# A nanobody against a Chloroflexota SRPBCC family protein

A binder for this site has to solve a mixed chemical problem. The target, an SRPBCC family protein from a Chloroflexota bacterium, presents a surface of strands and loops where acidic and basic side chains lie among hydrophobic ones. Covering the greasy parts means approaching charges of both signs, and a charge that loses its water generally needs a partner.

Target sequence, possibly one domain of the protein: MHIVHVATVTDTFRSAPDRIYRVLKGVAEGHGGELEWAEVIDRTGDRLLCDFWTEIQLARGHSFRFRTRETVELDPPFQLHYRHRSGPSRGLAETISIGAASSGLARVTYRAFYASPRRPFSLLFAFFAKPVAHLFMRAHYRELRRSVERSR

Starting nanobody sequence: QVQLQESGGGLVQAGGSLRLSCAASEHTSSIFSMGWFRQAPGKEREFVAAISWTSGSTYYADSVKGRFTISRDNAKRTQYLQMSSLKPEDTAVYYCAAKIGGYRYFSAEDVQYWGQGTQVTVSS

Modelled complex:
Amino acid sequence: MHIVHVATVTDTFRSAPDRIYRVLKGVAEGHGGELEWAEVIDRTGDRLLCDFWTEIQLARGHSFRFRTRETVELDPPFQLHYRHRSGPSRGLAETISIGAASSGLARVTYRAFYASPRRPFSLLFAFFAKPVAHLFMRAHYRELRRSVERSR
Amino acid sequence: QVQLQESGGGLVQAGGSLRLSCAASEHTSSIFSMGWFRQAPGKEREFVAAISWTSGSTYYADSVKGRFTISRDNAKRTQYLQMSSLKPEDTAVYYCAAKIGGYRYFSAEDVQYWGQGTQVTVSS
Repeated sequence: MHIVHVATVTDTFRSAPDRIYRVLKGVAEGHGGELEWAEVIDRTGDRLLCDFWTEIQLARGHSFRFRTRETVELDPPFQLHYRHRSGPSRGLAETISIGAASSGLARVTYRAFYASPRRPFSLLFAFFAKPVAHLFMRAHYRELRRSVERSR
Repeated sequence: QVQLQESGGGLVQAGGSLRLSCAASEHTSSIFSMGWFRQAPGKEREFVAAISWTSGSTYYADSVKGRFTISRDNAKRTQYLQMSSLKPEDTAVYYCAAKIGGYRYFSAEDVQYWGQGTQVTVSS
């Protein structure tokens, strides 16, 4: 098994770390938002088997929707682990870590790795997946920011 | 590629103690938990203990809880399994494991790296 780094994406949020954790946990539990939501297929304690649905708006009022089947391990107090179980991204493993930064701020770090039995394939996947992962995570951070920084 | 090397196995009388070590050949930011499995002859490989590499939190199989202690030294890239009050039923090959993911749901199919194993034999 060969593991290759795909992406690390870090951002800072005006929120307490536990609020960010609760929002991300809620998405995995089926309380997702506009860009991404989950359907929980099975659950054992803090381990969920989920279908994540992402809807991308295209020009001319059309949209494209796709599904990823993932295991989510809720690792309190401030980590979540995702593993892709099917489809072209099978073998992708992702971790979100949440920590306190300076006063009133939290730091969220996304790390993605790809595991395959064939090293050349793992390197090719990581090369092409890296810019896509950055793009998607920037969009997810934008949505997360709206969720946690819209406290009124 | 990470290689895991176990050491510390051997023969011990029932009631005795052993300490297993597992060193990783290199640091990798992809590994978030490590643990131990064991396999007795004719049986399936079974979970023993796991530790979070980031927090040091631990999780144990019911059969070893209270007798075994897992620990880590991140600077040495090494995890340890202190085994006490050993029973003949603990006789097995012990395998070091490293996983991308959490420590509380440590299944063999999610393990990314395995050691080659070290024999522990507990005589009565």

Residues are numbered sequentially along each chain, not by an antibody scheme. All structures and outcomes here are computed, and none is measured. Each mutant is built from, and compared with, the best design so far, called the working design.

## CDR3 and the flanking loops

Y105H replaces a CDR3 tyrosine that lies against the target's Asp46, Arg47 and Glu73 and hydrogen-bonds to the backbone of its Thr44 and Asp46. Once the swap is made, the binder is predicted to grip about as tightly as before, so the working design stays. Histidine keeps contact with target Asp46 and Arg47 but loses the hydrogen bonds and the contact with Glu73. A flat ring may therefore matter more here than the hydroxyl.

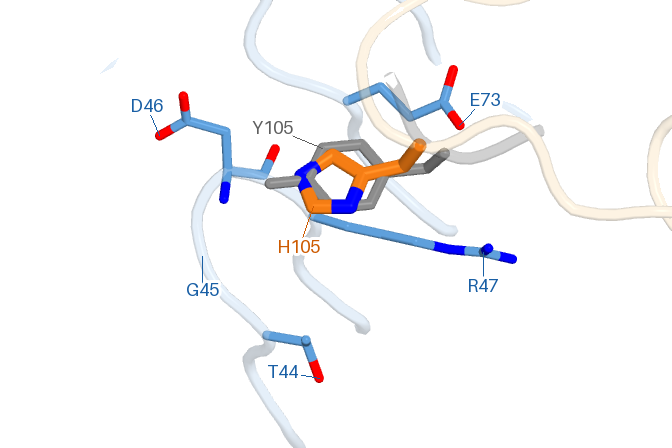
Y105H near target Thr44, Asp46, Arg47 and Glu73, with the old side chain gray, the new one orange and target residues blue. Each close-up shows one of several predicted models, with close polar atoms joined by dashes; a bond that most other predictions lack is treated as absent in the text.

F32W+T54R alters CDR1's Phe32, which rests on target His81 and Thr95, and CDR2's Thr54, which grazes target Gln79. The binder bearing both is expected to stick worse, and the pair is dropped. No reliable pose emerges. Both replacements are larger, so crowding is plausible, but neither can be singled out.

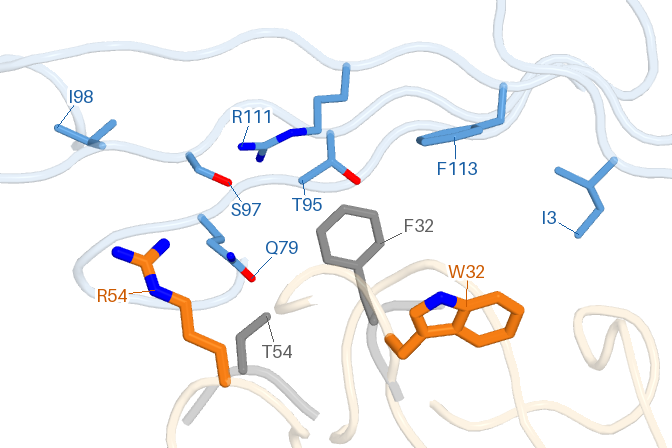
F32W+T54R with target residues including Ile3, Gln79, Thr95 and Phe113.

T54S+Q112E trims that same threonine and puts a charge on CDR3's Gln112, which touches target Ile3. With these swaps, the modelled binder holds the target more firmly and becomes the working design. Ser54 still only brushes target Gln79, while Glu112 keeps the Ile3 contact, reaches target Met1 and forms a salt bridge with target Arg83. That ion pair is an attractive explanation, although neither swap is tested alone.

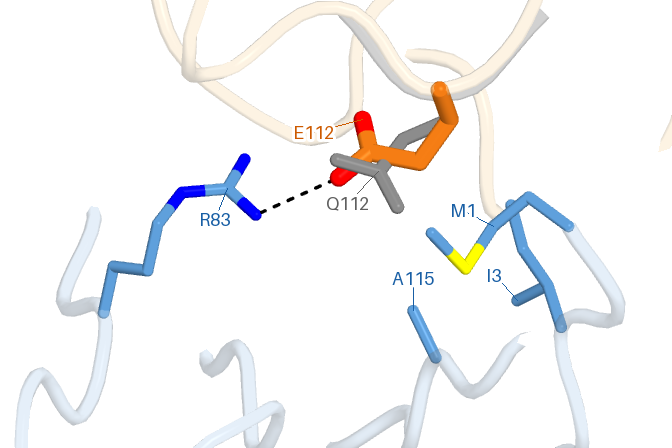
Q112E with target Met1, Ile3, Arg83 and Ala115.

K99L+Y105R changes two CDR3 residues. Lys99 forms a salt bridge with target Glu73, and Tyr105 still covers target Asp46, Arg47 and Glu73. The prediction is strongly affinity-reducing, and the mutant is discarded. Its placement is too uncertain to read contacts from. Leucine cannot pair with the target's glutamate, and the new arginine might be repelled by target Arg47; either could contribute.

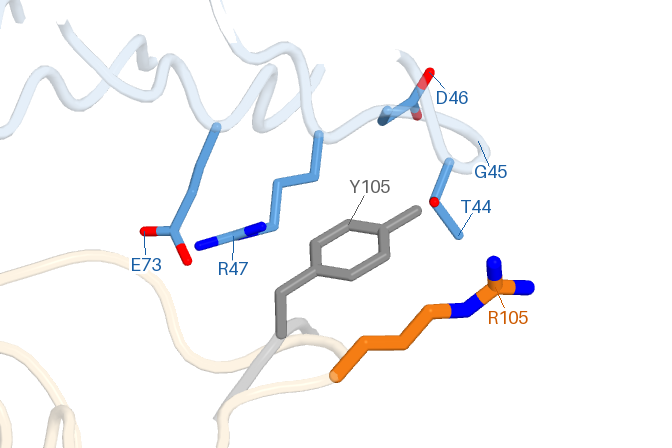
Y105R, laid onto the earlier design's pose, with target Thr44, Asp46, Arg47 and Glu73.

## The target's N-terminus and the patch facing CDR1

Y113K replaces the tyrosine at the end of CDR3, whose partner is target Ile3. This swap improves predicted affinity and is carried forward. Lysine keeps the Ile3 contact and adds a hydrogen bond to the backbone of target Met1. Elsewhere, binder Gln1 now meets target His2, and binder Arg104 settles against target Asp46. Lysine probably suits this spot because its hydrocarbon stem can lie along an isoleucine while its tip donates a hydrogen bond.

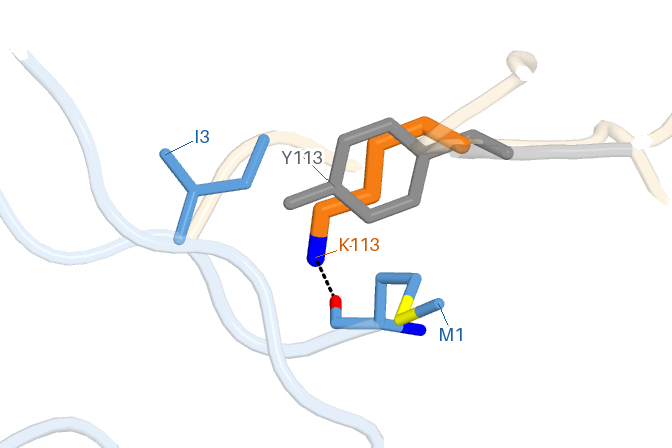
Y113K with target Met1 and Ile3.

S29D+I31T changes two lightly engaged CDR1 residues: Ser29 skims target Phe113, and Ile31 skims target Ile3. Computationally, the mutant binds more favorably than the working design and takes its place. Asp29 lies against target Arg111 and Phe113, forming a salt bridge with the arginine, and Thr31 sits on target Thr95 and Arg111. Binder Ile100 loses its contact with target Ile3. Charge pairing and a compact polar neighbor seem to fit this patch, though their shares cannot be separated.

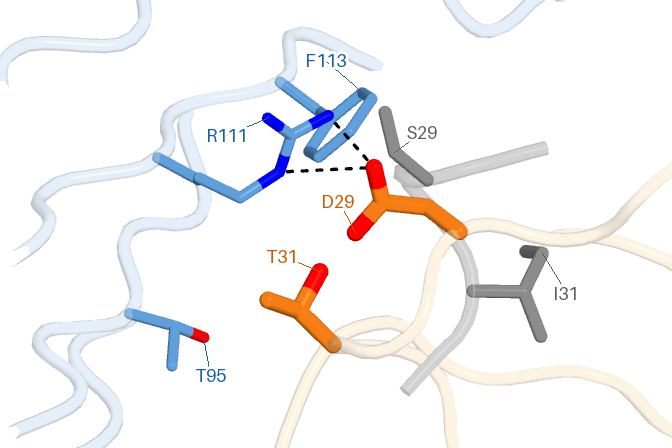
S29D+I31T, with the old binder laid onto the new pose, beside target Thr95, Arg111 and Phe113.

## The middle of CDR3 and the CDR1 contacts

G101L+Y103E alters binder Gly101, which just reaches target His81 and Thr95, and binder Tyr103, at the fringe of target Glu73 and Asp75. Once these swaps are made, the predicted grip is far looser, and they are not kept. The mutant has no dependable pose. Leucine may need room that glycine does not, and glutamate would bring negative charge toward two target acids.

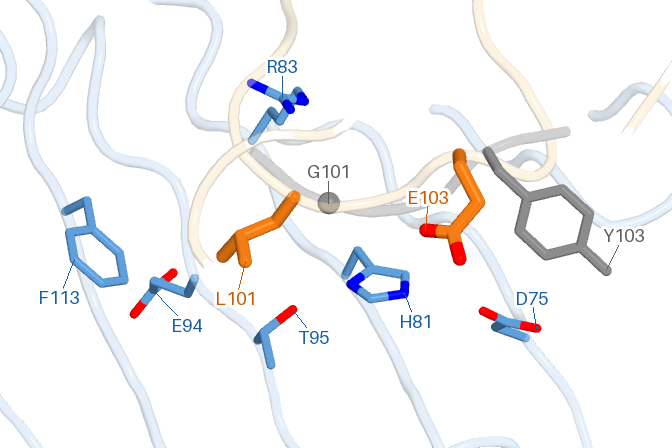
G101L+Y103E with target residues including Asp75, His81, Arg83 and Thr95.

G102S+Y105V changes binder Gly102, whose backbone hydrogen-bonds to target Glu73, and removes the Tyr105 ring from target Asp46, Arg47 and Glu73. The binder bearing this pair is predicted to stick far worse, so the working design stands. Ser102 retains the backbone bond and touches target Glu73 and Asp75. Val105 reaches target Arg47 and Glu73 but loses Asp46 entirely, and binder Arg104 also stops nestling against Asp46. A new salt bridge between binder Glu109 and target Arg47 does not compensate. Poorer coverage of target Asp46 may be responsible, as may the loss of glycine's flexibility.

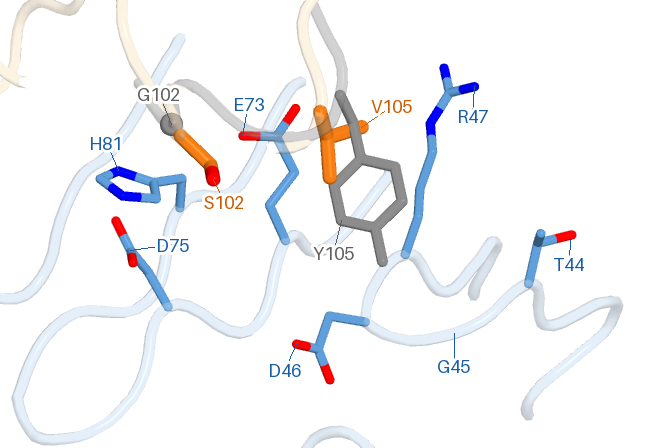
G102S+Y105V with target residues including Asp46, Arg47, Glu73 and Asp75.

T31Y enlarges the CDR1 threonine that sits on target Thr95 and Arg111. With this swap, the modelled binder holds the target far less firmly, and threonine stays. Tyrosine touches the same residues, but binder Asp29 and Phe32 both lose contact with target Phe113. The bulky ring probably props the loop away from the surface, showing how a swap can keep its own contacts while costing its neighbors theirs.

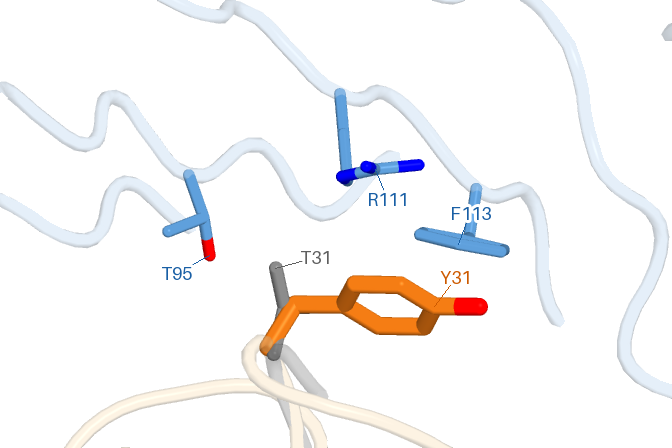
T31Y with target Thr95, Arg111 and Phe113.

Y105D puts an acid in place of the CDR3 ring spanning target Asp46, Arg47 and Glu73. It is computed to be affinity-reducing and is set aside. Aspartate gains a salt bridge with target Arg47 and a backbone hydrogen bond to target Glu73, but its charge lies close to that glutamate's. It also loses target Asp46, against which binder Arg104 no longer rests. Repulsion and lost coverage likely outweigh the new ion pair, consistent with histidine, another ring, being tolerated earlier.

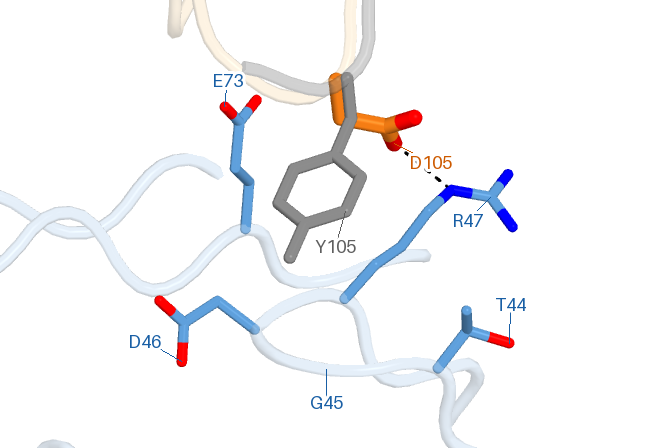
Y105D with target Thr44, Asp46, Arg47 and Glu73.

## Charged contacts and loop packing

D29F+R104G replaces two charged binder residues. Asp29 pairs with target Arg111 and touches Phe113, while Arg104 pairs with target Asp46 and hydrogen-bonds to the backbone of target Leu74. The combination greatly weakens predicted affinity and is rejected. No trustworthy pose is found. Removing a salt bridge from each of two loops is a plausible cause, though the cost of each is unknown.

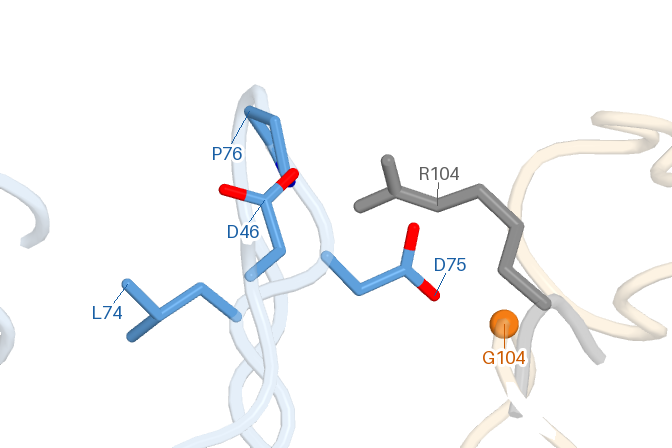
R104G with target Asp46, Leu74, Asp75 and Pro76.

G101H changes only the CDR3 glycine that lightly touches target His81 and Thr95. Computationally, this mutant binds far less favorably, so glycine remains. As with the leucine-containing mutant, the pose is unresolved. The position may lack room for a large side chain, or the loop may need backbone angles that glycine adopts most easily.

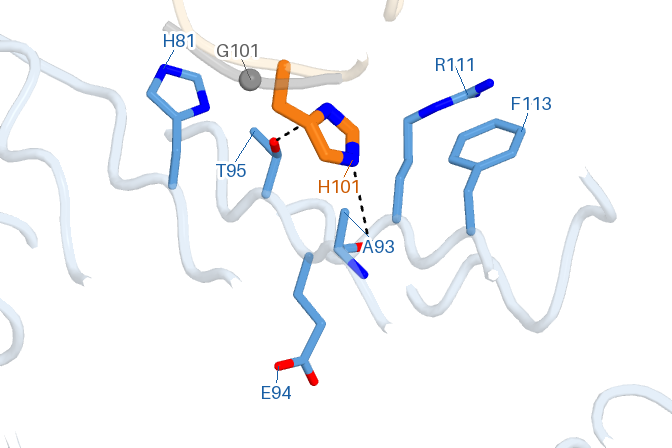
G101H with target residues including His81, Ala93, Thr95 and Phe113.

D29W+Y103L replaces binder Asp29, the partner of target Arg111 and Phe113, and binder Tyr103, marginally in contact with target Glu73 and Asp75. Once both are swapped, the binder is expected to grip far more loosely, and neither is retained. Trp29 meets target Ile3 instead, giving up the salt bridge, and Leu103 finds no consistent partner. Binder Gly102 gains a backbone hydrogen bond to target His81, while binder Arg104 loses its close fit against target Asp46. The lost ion pair may matter, but CDR3's contacts change too.

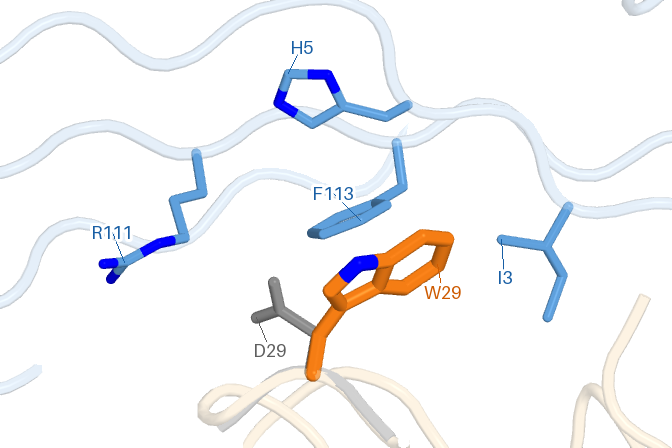
D29W with target Ile3, His5, Arg111 and Phe113.

I100L+E109S alters binder Ile100, which lies on target Ala93 and Phe113 and hydrogen-bonds through its backbone to target Arg83, and binder Glu109, which has no lasting target contact. The binder bearing these is predicted to stick about as well, leaving the working design unchanged. Leucine reproduces isoleucine's contacts, and serine remains unengaged. Binder Phe32 loses target Phe113, and binder Lys99 comes near the like charge of target Arg83, with little apparent net effect. Either branched hydrophobic residue seems to serve at 100.

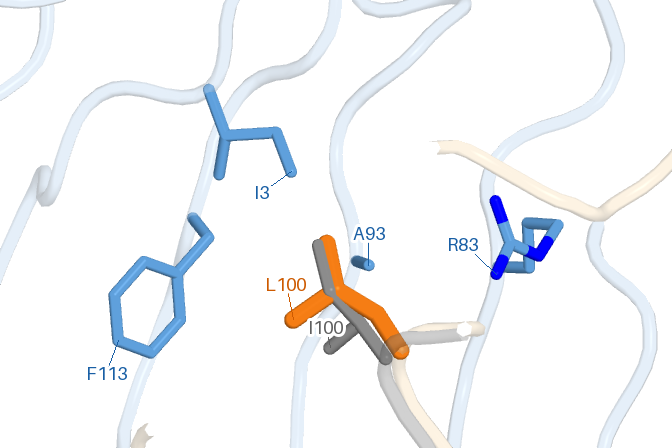
I100L with target Ile3, Arg83, Ala93 and Phe113.

Y103I changes only the CDR3 tyrosine that grazes target Glu73 and Asp75. With it, the modelled binder holds the target less firmly, and tyrosine is kept. Isoleucine just reaches target Glu73, and binder Gly102 gains a backbone bond to target His81. However, binder Phe32 loses target Phe113, and binder Arg104 loses both its snug contact with target Asp46 and its bond to the target's Leu74 backbone. Tyr103's own contacts explain little, so it may help by shaping the loop.

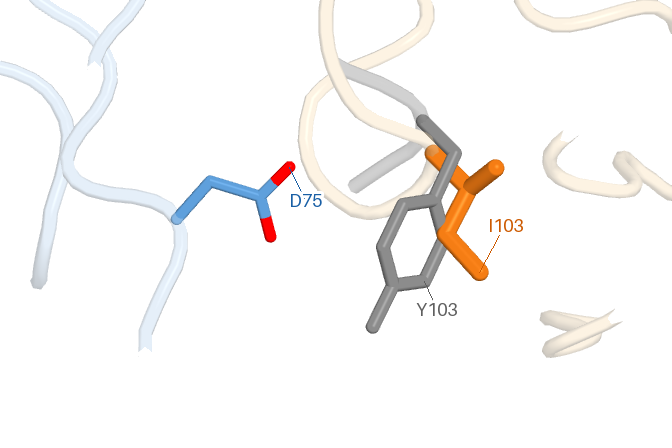
Y103I beside target Asp75.

## The whole interface

The best design carries S29D+I31T+T54S+Q112E+Y113K. It is predicted to bind far better than the starting nanobody, with a confidently modelled interface.

Final sequence: QVQLQESGGGLVQAGGSLRLSCAASEHTDSTFSMGWFRQAPGKEREFVAAISWSSGSTYYADSVKGRFTISRDNAKRTQYLQMSSLKPEDTAVYYCAAKIGGYRYFSAEDVEKWGQGTQVTVSS

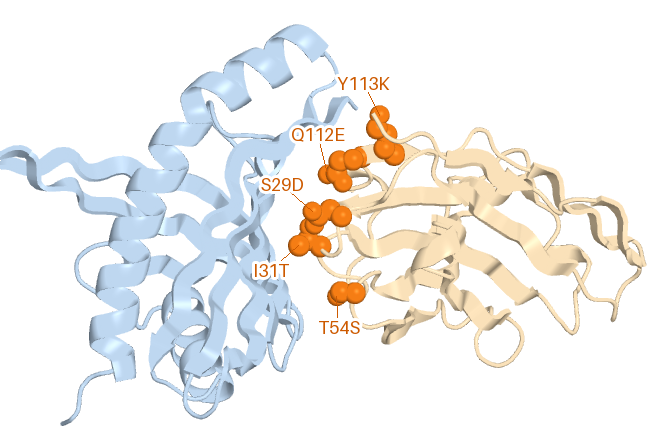
The final complex, with the target pale blue, the binder pale orange and side chains that differ from the start as orange spheres.

The predictions favor a binder that matches this target's charges locally. Acids at binder positions 29 and 112 meet target Arg111 and Arg83, while Asp110, never varied, pairs with target Arg83 and Arg85. Basic residues at binder 99 and 104 meet target Glu73 and Asp46. Evidence for these pairings comes from modelled contacts and double swaps, whereas the benefit of lysine at 113, beside the target's N-terminus, is shown alone.

Around these charges, the predictions favor a ring at binder 105, tyrosine at 103, a branched hydrophobic residue at 100 and a small residue such as threonine at 31, with Phe32 against target Ile3 and Phe113. Glycine is best kept at 101 and, less certainly, at 102. The changes to avoid are bulk at 31 or 101, an acid at 105 beside target Glu73 and, more tentatively, an aromatic residue in place of the acid at 29.